The target is UPF0235 protein C15orf40 homolog isoform X1 from Corticium candelabrum.

Target sequence: MSKKKKASSSVSEENDVDQSRMPVSELHGSITITVLAKPGAKQTAITEITSDGVSVQIAAPARDGDANAALVAFIAKVLAIRKSDVRLDKGSKSRLKTLSISSDAGLPVATILERLHSEIEKRS

Starting nanobody binder, numbered sequentially along the chain: QVQLVESGGGLVQPGGSLRLSCAASGFTFGDYLMNWYRQVPGQGLEWVTSILWKHGSIYADSVKGRFTVSRDNPKSTVSLQMNSLKPEDTGVYYCMAQSLTTRSVKHWGQGTQVTVSS

A model of the two together, with the target as the first chain:
């Protein structure tokens, strides 16, 4: 990382400010969701939201393509946006995944968090 | 016009408690997700907790079980009850409001200092 606190600060470059540890964050107009995926469940559901991410159990085999596609479809459904608005950026072979949400979906971070959290309440 | 004013910081011994408050004005309080962040010495800004309008709260793992966030929508205030404080909790605590309706709108308070030391 080339930039340091000595570079003074007040503003500007938030490219590497991931210390928010919010599971949903916005950078350069792109919103990302950190997901902890658990494939092989009987039912797809969000189980919790913490600083580690949005925990999602997935009713699909652990094979990368199947679970990843199911996750993308599920998140799009929960957020009431198109599947094409949700993209898997990182972690295709990892339980820790990063999804990005297209700016075209128009959803603020706060609304995304509310909808994800509401999905947990539906399950109980 | 938009203001977030934090208060309640101070010096406290390890194991002690503090209650922070954030008074909001100049915007429709119910249209915002409210957050607490902290600036820890020698580190960057760290998210502490968020409180949703109707659905409850989400906490960083480092504070879960020790901190409780609440909001009083009629009074446009957010509170952070901090129990079992540790030296690692030392920092400047900021209230931040994030719009539910408009992307990239964030309002920050000035911060209040919390120091946990013997």
């Amino acid at each position: 990382m080339s930039k340091k606190k000595k570079a003074s600060s007040s503003v500007s470059e938030e490219n590497d400010v991931d210390q928010s540890r919010m599971p949903v964050s916005e950078l350069h107009g792109s919103i990302t969701i950190t997901v902890l995926a658990k494939p092989g469940a009987k039912q797809t559901a969000i189980t919790e939201i913490t600083s580690d991410g949005v925990s999602v159990q997935i009713a699909a085999p652990a094979r990368d393509g199947d679970a990843n596609a199911a996750l993308v479809a599920f998140i799009a459904k929960v957020l009431a946006i198109r599947k094409s608005d949700v993209r898997l950026d990182k972690g295709s072979k990892s339980r820790l995944k990063t999804l990005s949400i297209s700016s075209d979906a128009g959803l603020p971070v706060a609304t995304i968090l509310e909808r994800l959290h509401s999905e947990i309440e539906k399950r109980s | 016009q938009v203001q977030l004013v934090e208060s309640g910081g101070g010096l406290v011994q390890p194991g002690g408690s503090l209650r922070l408050s954030c008074a909001a004005s100049g915007f429709t309080f119910g249209d915002y997700l409210m957050n607490w962040y902290r600036q820890v010495p020698g580190q960057g800004l760290e998210w502490v907790t968020s409180i949703l309008w109707k659905h409850g709260s989400i906490y960083a793992d480092s504070v879960k079980g020790r901190f409780t966030v609440s909001r009083d929508n009629p009074k446009s205030t957010v509170s952070l009850q901090m129990n079992s404080l540790k030296p690692e909790d030392t920092g400047v605590y900021y209230c931040m409001a994030q719009s539910l309706t408009t992307r990239s709108v964030k309002h920050w308070g000035q911060g209040t200092q919390v120091t946990v030391s013997s």

All structures and binding effects here are computed predictions, not experimental findings.

## Step 1: L33F, N35S, L52M

Q: The binder's Leu33 rests on target Ala110, its Asn35 grazes Met22, and its Leu52 lies against Glu114 and His117. Do L33F, N35S and L52M strengthen binding?

A: No, predicted binding gets much weaker, and the starting design remains the baseline. No reliable pose emerges, so the cause cannot be traced to one substitution.

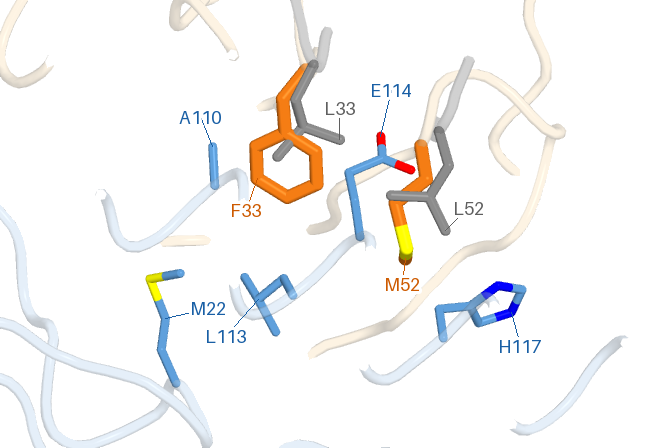
L33F and L52M near target Ala110, Glu114 and His117, with old side chains gray, new ones orange and target residues blue. Here and below, any dashes link polar atoms that lie close in one sampled model; the discussion ignores those that don't recur across predictions.

## Step 2: L33I, S50D

Q: Binder Leu33 meets target Ala110, while binder Ser50 brushes Met22. L33I with S50D: good idea or bad idea?

A: Bad idea; predicted binding drops sharply, with no dependable pose. A charge beside the greasy methionine may be costly, as may isoleucine's different branching.

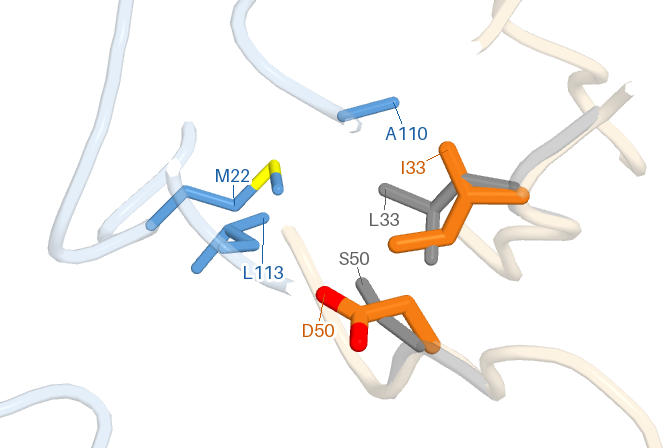
L33I and S50D, laid onto the earlier pose, near target Met22 and Ala110.

## Step 3: H55Y, T102I, R103Y

Q: Binder His55 leans on target His117, and binder Thr102 skims Pro108. The binder's Arg103 forms a salt bridge with Glu26, hydrogen-bonds to the backbone of target Gly29 and Ser103, and lies along the Gly106–Pro108 loop. Would you expect H55Y, T102I and R103Y to destabilise the complex?

A: Yes, it is likely to be greatly destabilised. The new contacts are uncertain, but losing the arginine's network is a plausible contributor.

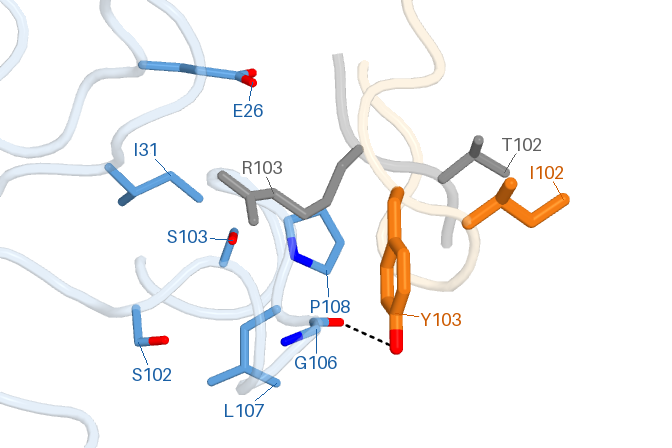
R103Y and T102I near target Glu26, Ser103 and Pro108.

## Step 4: L33F, R103I

Q: Binder Leu33 sits on target Ala110, and binder Arg103 pairs with Glu26. Do L33F and R103I sacrifice binding strength?

A: Yes, much of the predicted strength goes, along with any clear pose. Isoleucine cannot form a salt bridge, though L33F may share the blame.

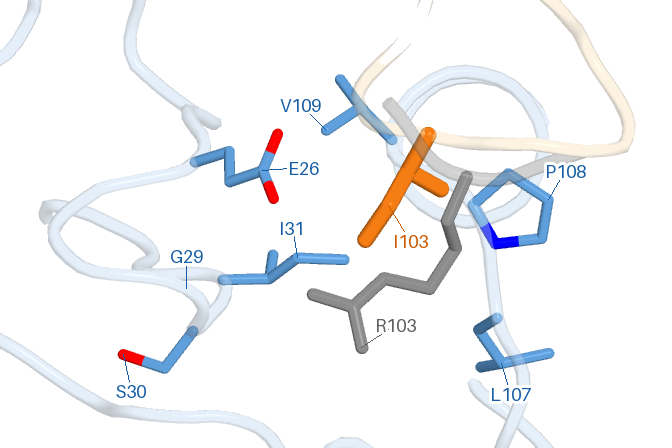
R103I near target Glu26, Gly29 and Pro108.

## Step 5: L33W, L100K, T102F

Q: Binder Leu100, in CDR3, touches target Ala110 and Glu114 and makes a backbone hydrogen bond to Thr111. Binder Leu33 also meets Ala110, and binder Thr102 grazes Pro108. Would a variant built with L33W, L100K and T102F beat the baseline?

A: Probably not; it is predicted to fall far short and has no settled pose. Every variant replacing Leu33 has fared badly, hinting at a snug fit, but none changes it alone.

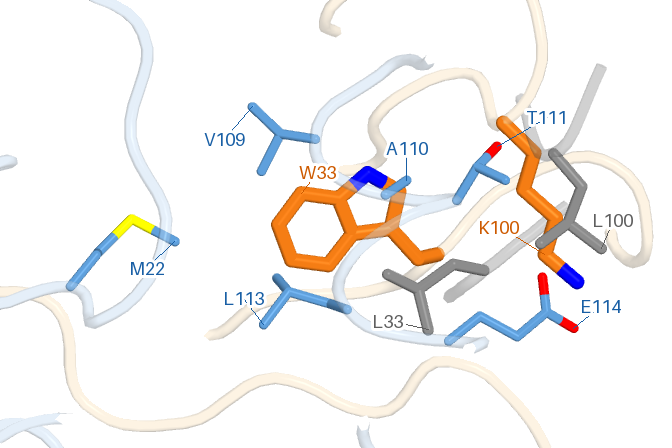
L33W and L100K near target Ala110, Thr111 and Glu114.

## Step 6: G56D, S104N

Q: Binder Gly56 lightly touches target His117, and binder Ser104 hydrogen-bonds to Glu26. Do G56D and S104N raise binding?

A: They don't; they lower predicted binding and leave the pose uncertain. Aspartate might be repelled by the target's nearby glutamates, or asparagine might miss serine's hydrogen bond.

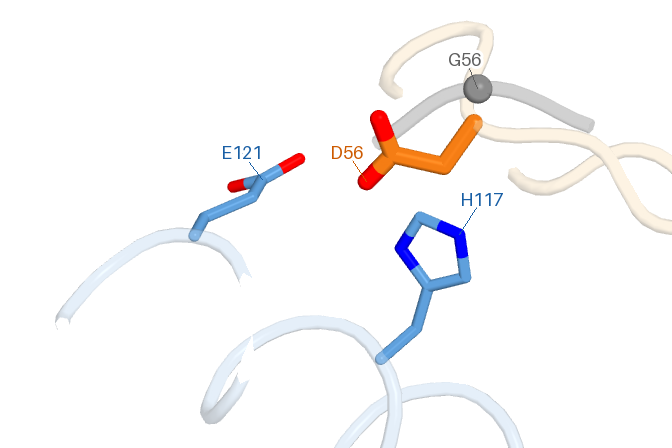
G56D near target His117 and Glu121.

## Step 7: R103Y

Q: Binder Arg103 links target Glu26 with the backbone of Gly29 and Ser103. Does R103Y alone strengthen binding?

A: No, predicted binding gets weaker, with no trustworthy pose. This isolates a cost of replacing the arginine, probably because tyrosine lacks its charge and multiple hydrogen-bond donors.

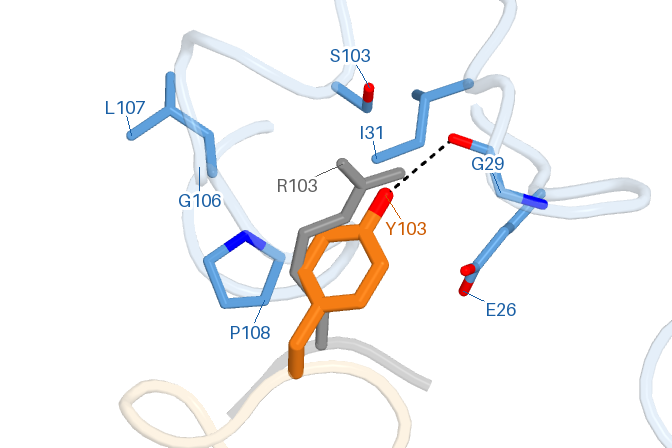
R103Y near target Glu26, Gly29 and Ser103.

## Step 8: Q98D

Q: Binder Gln98, in CDR3, only brushes target Met22, Val109 and Ala110. Q98D: good idea or bad idea?

A: Good idea; predicted affinity rises greatly, and this becomes the baseline. Asp98 settles against Ala110. The binder's Leu33 gains target Leu113, Ile58 gains His117, and Trp47 trades Arg21 for Pro23. No salt bridge appears, so the shorter side chain may simply let the surfaces seat better.

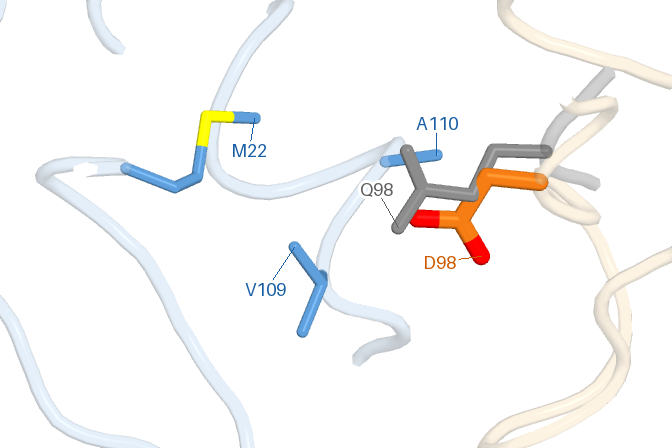
Q98D near target Met22, Val109 and Ala110.

## Step 9: I58R, S99W

Q: Binder Ile58 lies against target Ile49 and His117, while binder Ser99 skims Pro108 and Ala110. Would you expect I58R and S99W to destabilise the complex?

A: Yes, severely, and the prediction offers no firm pose. Arginine may suit this hydrophobic contact poorly, and tryptophan may be too bulky.

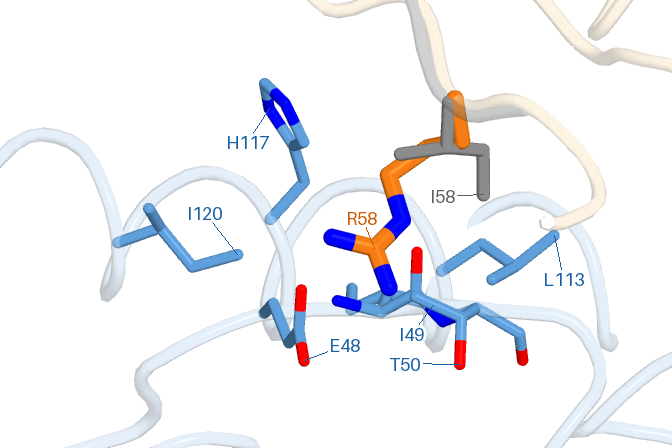
I58R, laid onto the earlier pose, near target Ile49 and His117.

## Step 10: T101S, T102I

Q: Binder Thr101 and Thr102 both just reach target Pro108. Do T101S and T102I sacrifice binding strength?

A: Yes, a large loss is predicted, and the pose becomes unreliable. Such light contacts do not explain it; a change in CDR3's shape is one possibility.

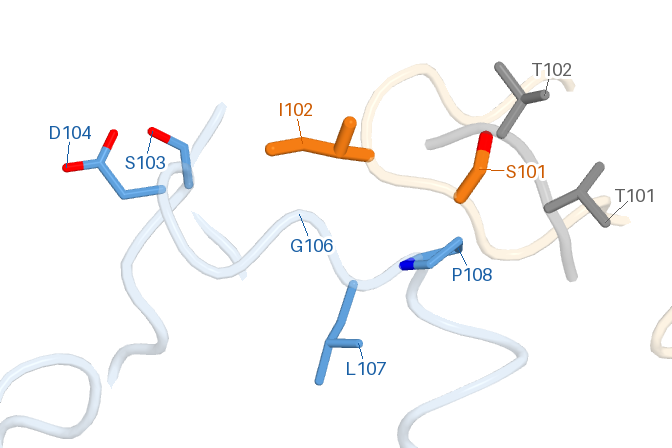
T101S and T102I, laid onto the earlier pose, near target Leu107 and Pro108.

## Step 11: L52D, W53R, L100P

Q: Binder Leu52 covers target Glu114 and His117, binder Trp53 grazes Glu114, and binder Leu100 bonds through its backbone to Thr111. Would a variant with L52D, W53R and L100P beat the baseline?

A: Probably not; it is expected to fall far short, without a convincing pose. Aspartate would bring like charge near Glu114, and proline could distort the backbone facing Thr111.

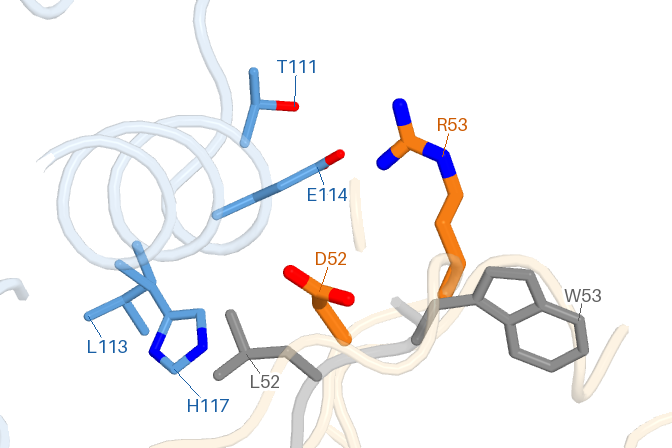
L52D and W53R near target Glu114 and His117.

## Step 12: S57A, L100Y

Q: Binder Ser57 brushes target His117, and binder Leu100 rests on Ala110 and Glu114. Do S57A and L100Y raise binding?

A: They do in the prediction, and both join the baseline. Tyr100 retains leucine's contacts, adds packing against Thr111 and hydrogen-bonds to Glu114, while Ala57 stays marginal. The contacts of binder Leu33 with Leu113, Ile58 with His117 and Asp98 with Ala110 lapse. Tyrosine's ring and hydroxyl plausibly suit this partly polar helix, though the substitution is not tested alone.

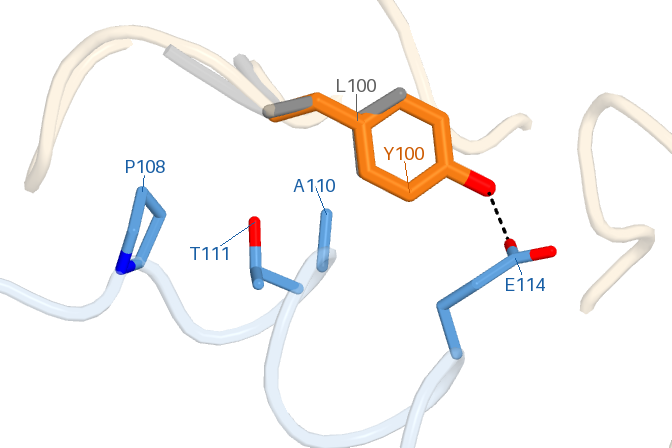
L100Y near target Ala110, Thr111 and Glu114.

## Step 13: R103P

Q: Binder Arg103 holds its salt bridge to target Glu26 and its backbone hydrogen bonds, and now touches Ile31 too. Does R103P strengthen binding?

A: No, predicted binding gets much weaker. Pro103 keeps only Pro108, and binder Tyr37 loses target Ser20. Binder Trp53 gains a backbone hydrogen bond to Glu114 and Asp98 regains Ala110, apparently too little compensation in this design.

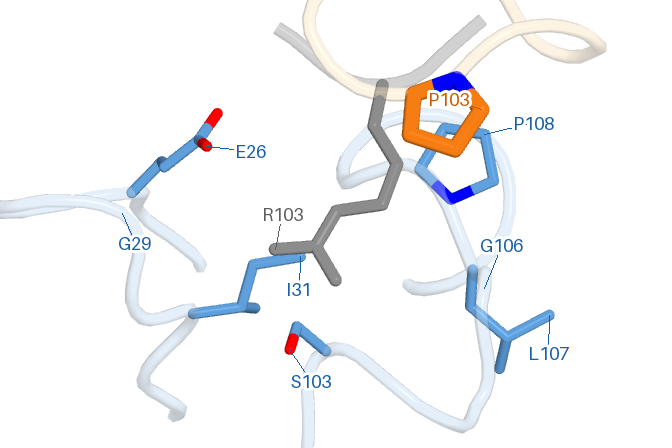
R103P near target Glu26, Ile31 and Pro108.

## Step 14: N35F, H55K, V105Q

Q: Binder Asn35 grazes target Met22, binder His55 now only brushes His117, and binder Val105 has no lasting target contact. N35F, H55K and V105Q: good idea or bad idea?

A: Bad idea; predicted binding drops steeply, and no clear pose forms. Phenylalanine might crowd Met22, but the three effects cannot be separated.

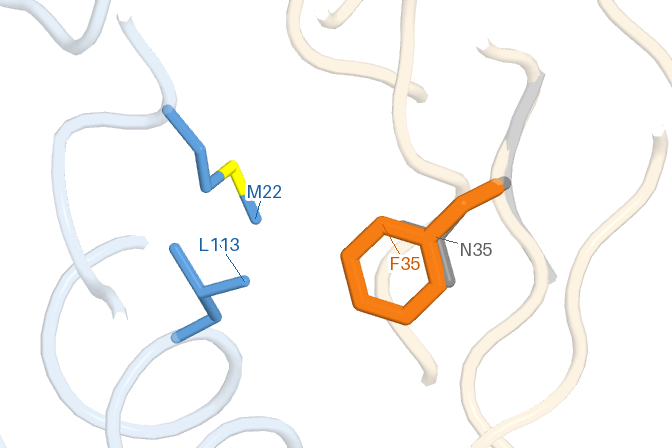
N35F, laid onto the earlier pose, near target Met22 and Leu113.

## Step 15: L52F, T102F, V105L

Q: Binder Leu52 lies on target Leu113, Glu114 and His117, binder Thr102 skims Pro108, and binder Val105 makes no consistent contact. Would you expect L52F, T102F and V105L to destabilise the complex?

A: No, it is likely stabilised, and all three enter the baseline. Each keeps its predecessor's contacts, or lack of them. Binder Asp61 gains hydrogen bonds to target Thr50 and Ser51 but approaches the like-charged Glu48. Tyr100 loses its Thr111 packing and Glu114 hydrogen bond. Phe52 may cover the helix more fully, though no single substitution can be credited.

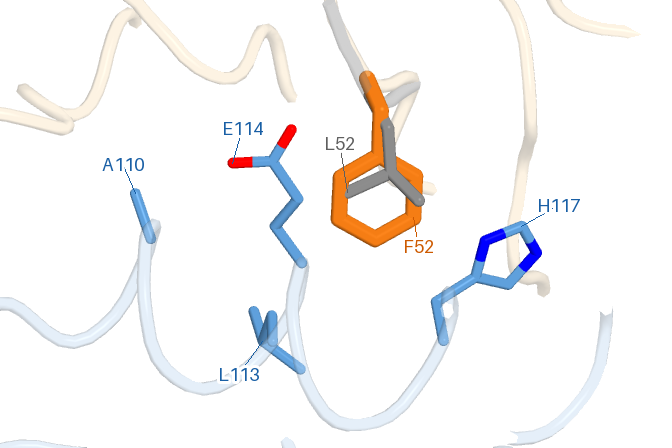
L52F near target Leu113, Glu114 and His117.

## Step 16: R103P, S104L

Q: Binder Arg103 and Ser104 both engage target Glu26, by salt bridge and hydrogen bond respectively. Do R103P and S104L sacrifice binding strength?

A: No, predicted strength is roughly preserved, and the baseline stays. Pro103 touches only Pro108, Leu104 rests against Glu26, and binder Asp61 loses a hydrogen bond to Ser51. These contacts do not explain the contrast with step 13. Leucine may compensate, or the newer baseline may depend less on arginine.

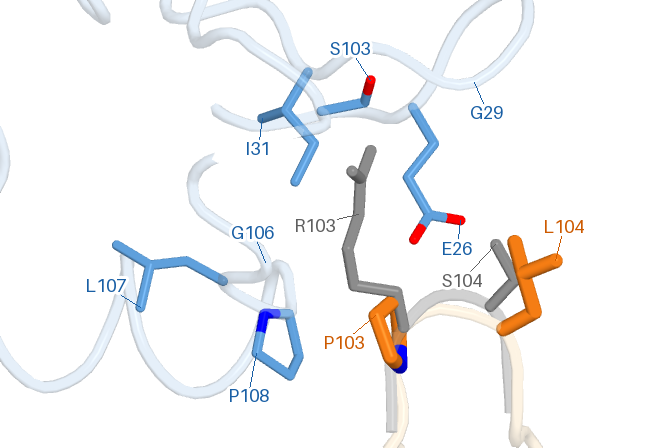
R103P and S104L near target Glu26 and Pro108.

## Step 17: F102R

Q: Binder Phe102 makes only glancing contact with target Pro108. Would an F102R variant beat the baseline?

A: Probably not; they are predicted to be about even, so Phe102 stays. Arg102 likewise skims Pro108, while binder Arg103 loses Leu107. This side chain probably contributes little to the interface.

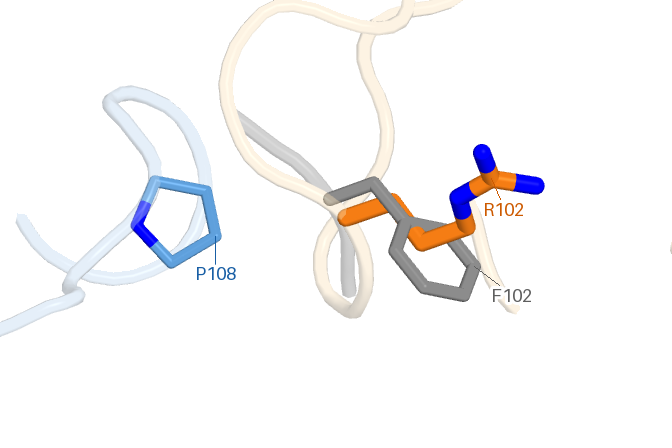
F102R near target Pro108.

## The resulting design

The best design is that of step 15, carrying L52F, S57A, Q98D, L100Y, T102F and V105L. It has a confidently modelled interface and is predicted to bind far better than the start.

Final sequence: QVQLVESGGGLVQPGGSLRLSCAASGFTFGDYLMNWYRQVPGQGLEWVTSIFWKHGAIYADSVKGRFTVSRDNPKSTVSLQMNSLKPEDTGVYYCMADSYTFRSLKHWGQGTQVTVSS

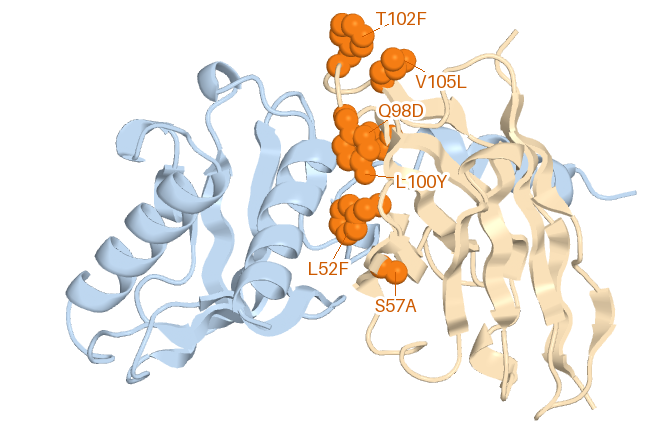
The final complex, with the target pale blue, the binder pale orange and side chains that differ from the start as orange spheres.

## What this target wants

Along the target helix from Ala110 to His117, the predictions favor hydrophobic and aromatic binder side chains: Leu33, Phe52, Tyr100 and Ile58, which also reaches target Ile49. Beside Ala110 they favor short Asp98 over glutamine, the only gain isolated to one substitution.

At target Glu26, they favor binder Arg103 for its salt bridge and loop contacts, with Ser104 adding a hydrogen bond, although proline with leucine does about as well in the final design.

The binder's framework also contributes. Tyr37 meets target Ser20, Trp47 covers Met22 and Pro23, Asp61 hydrogen-bonds to Thr50 and Ser51, and Lys64 pairs with Glu48. None of these is varied.

The predictions disfavor replacing binder Arg103 alone with tyrosine or proline. More tentatively, since the evidence comes from combined substitutions, they disfavor changing Leu33, adding charge at binder positions 50, 52, 56 or 58, adding bulk at 35 or 99, and placing proline at 100.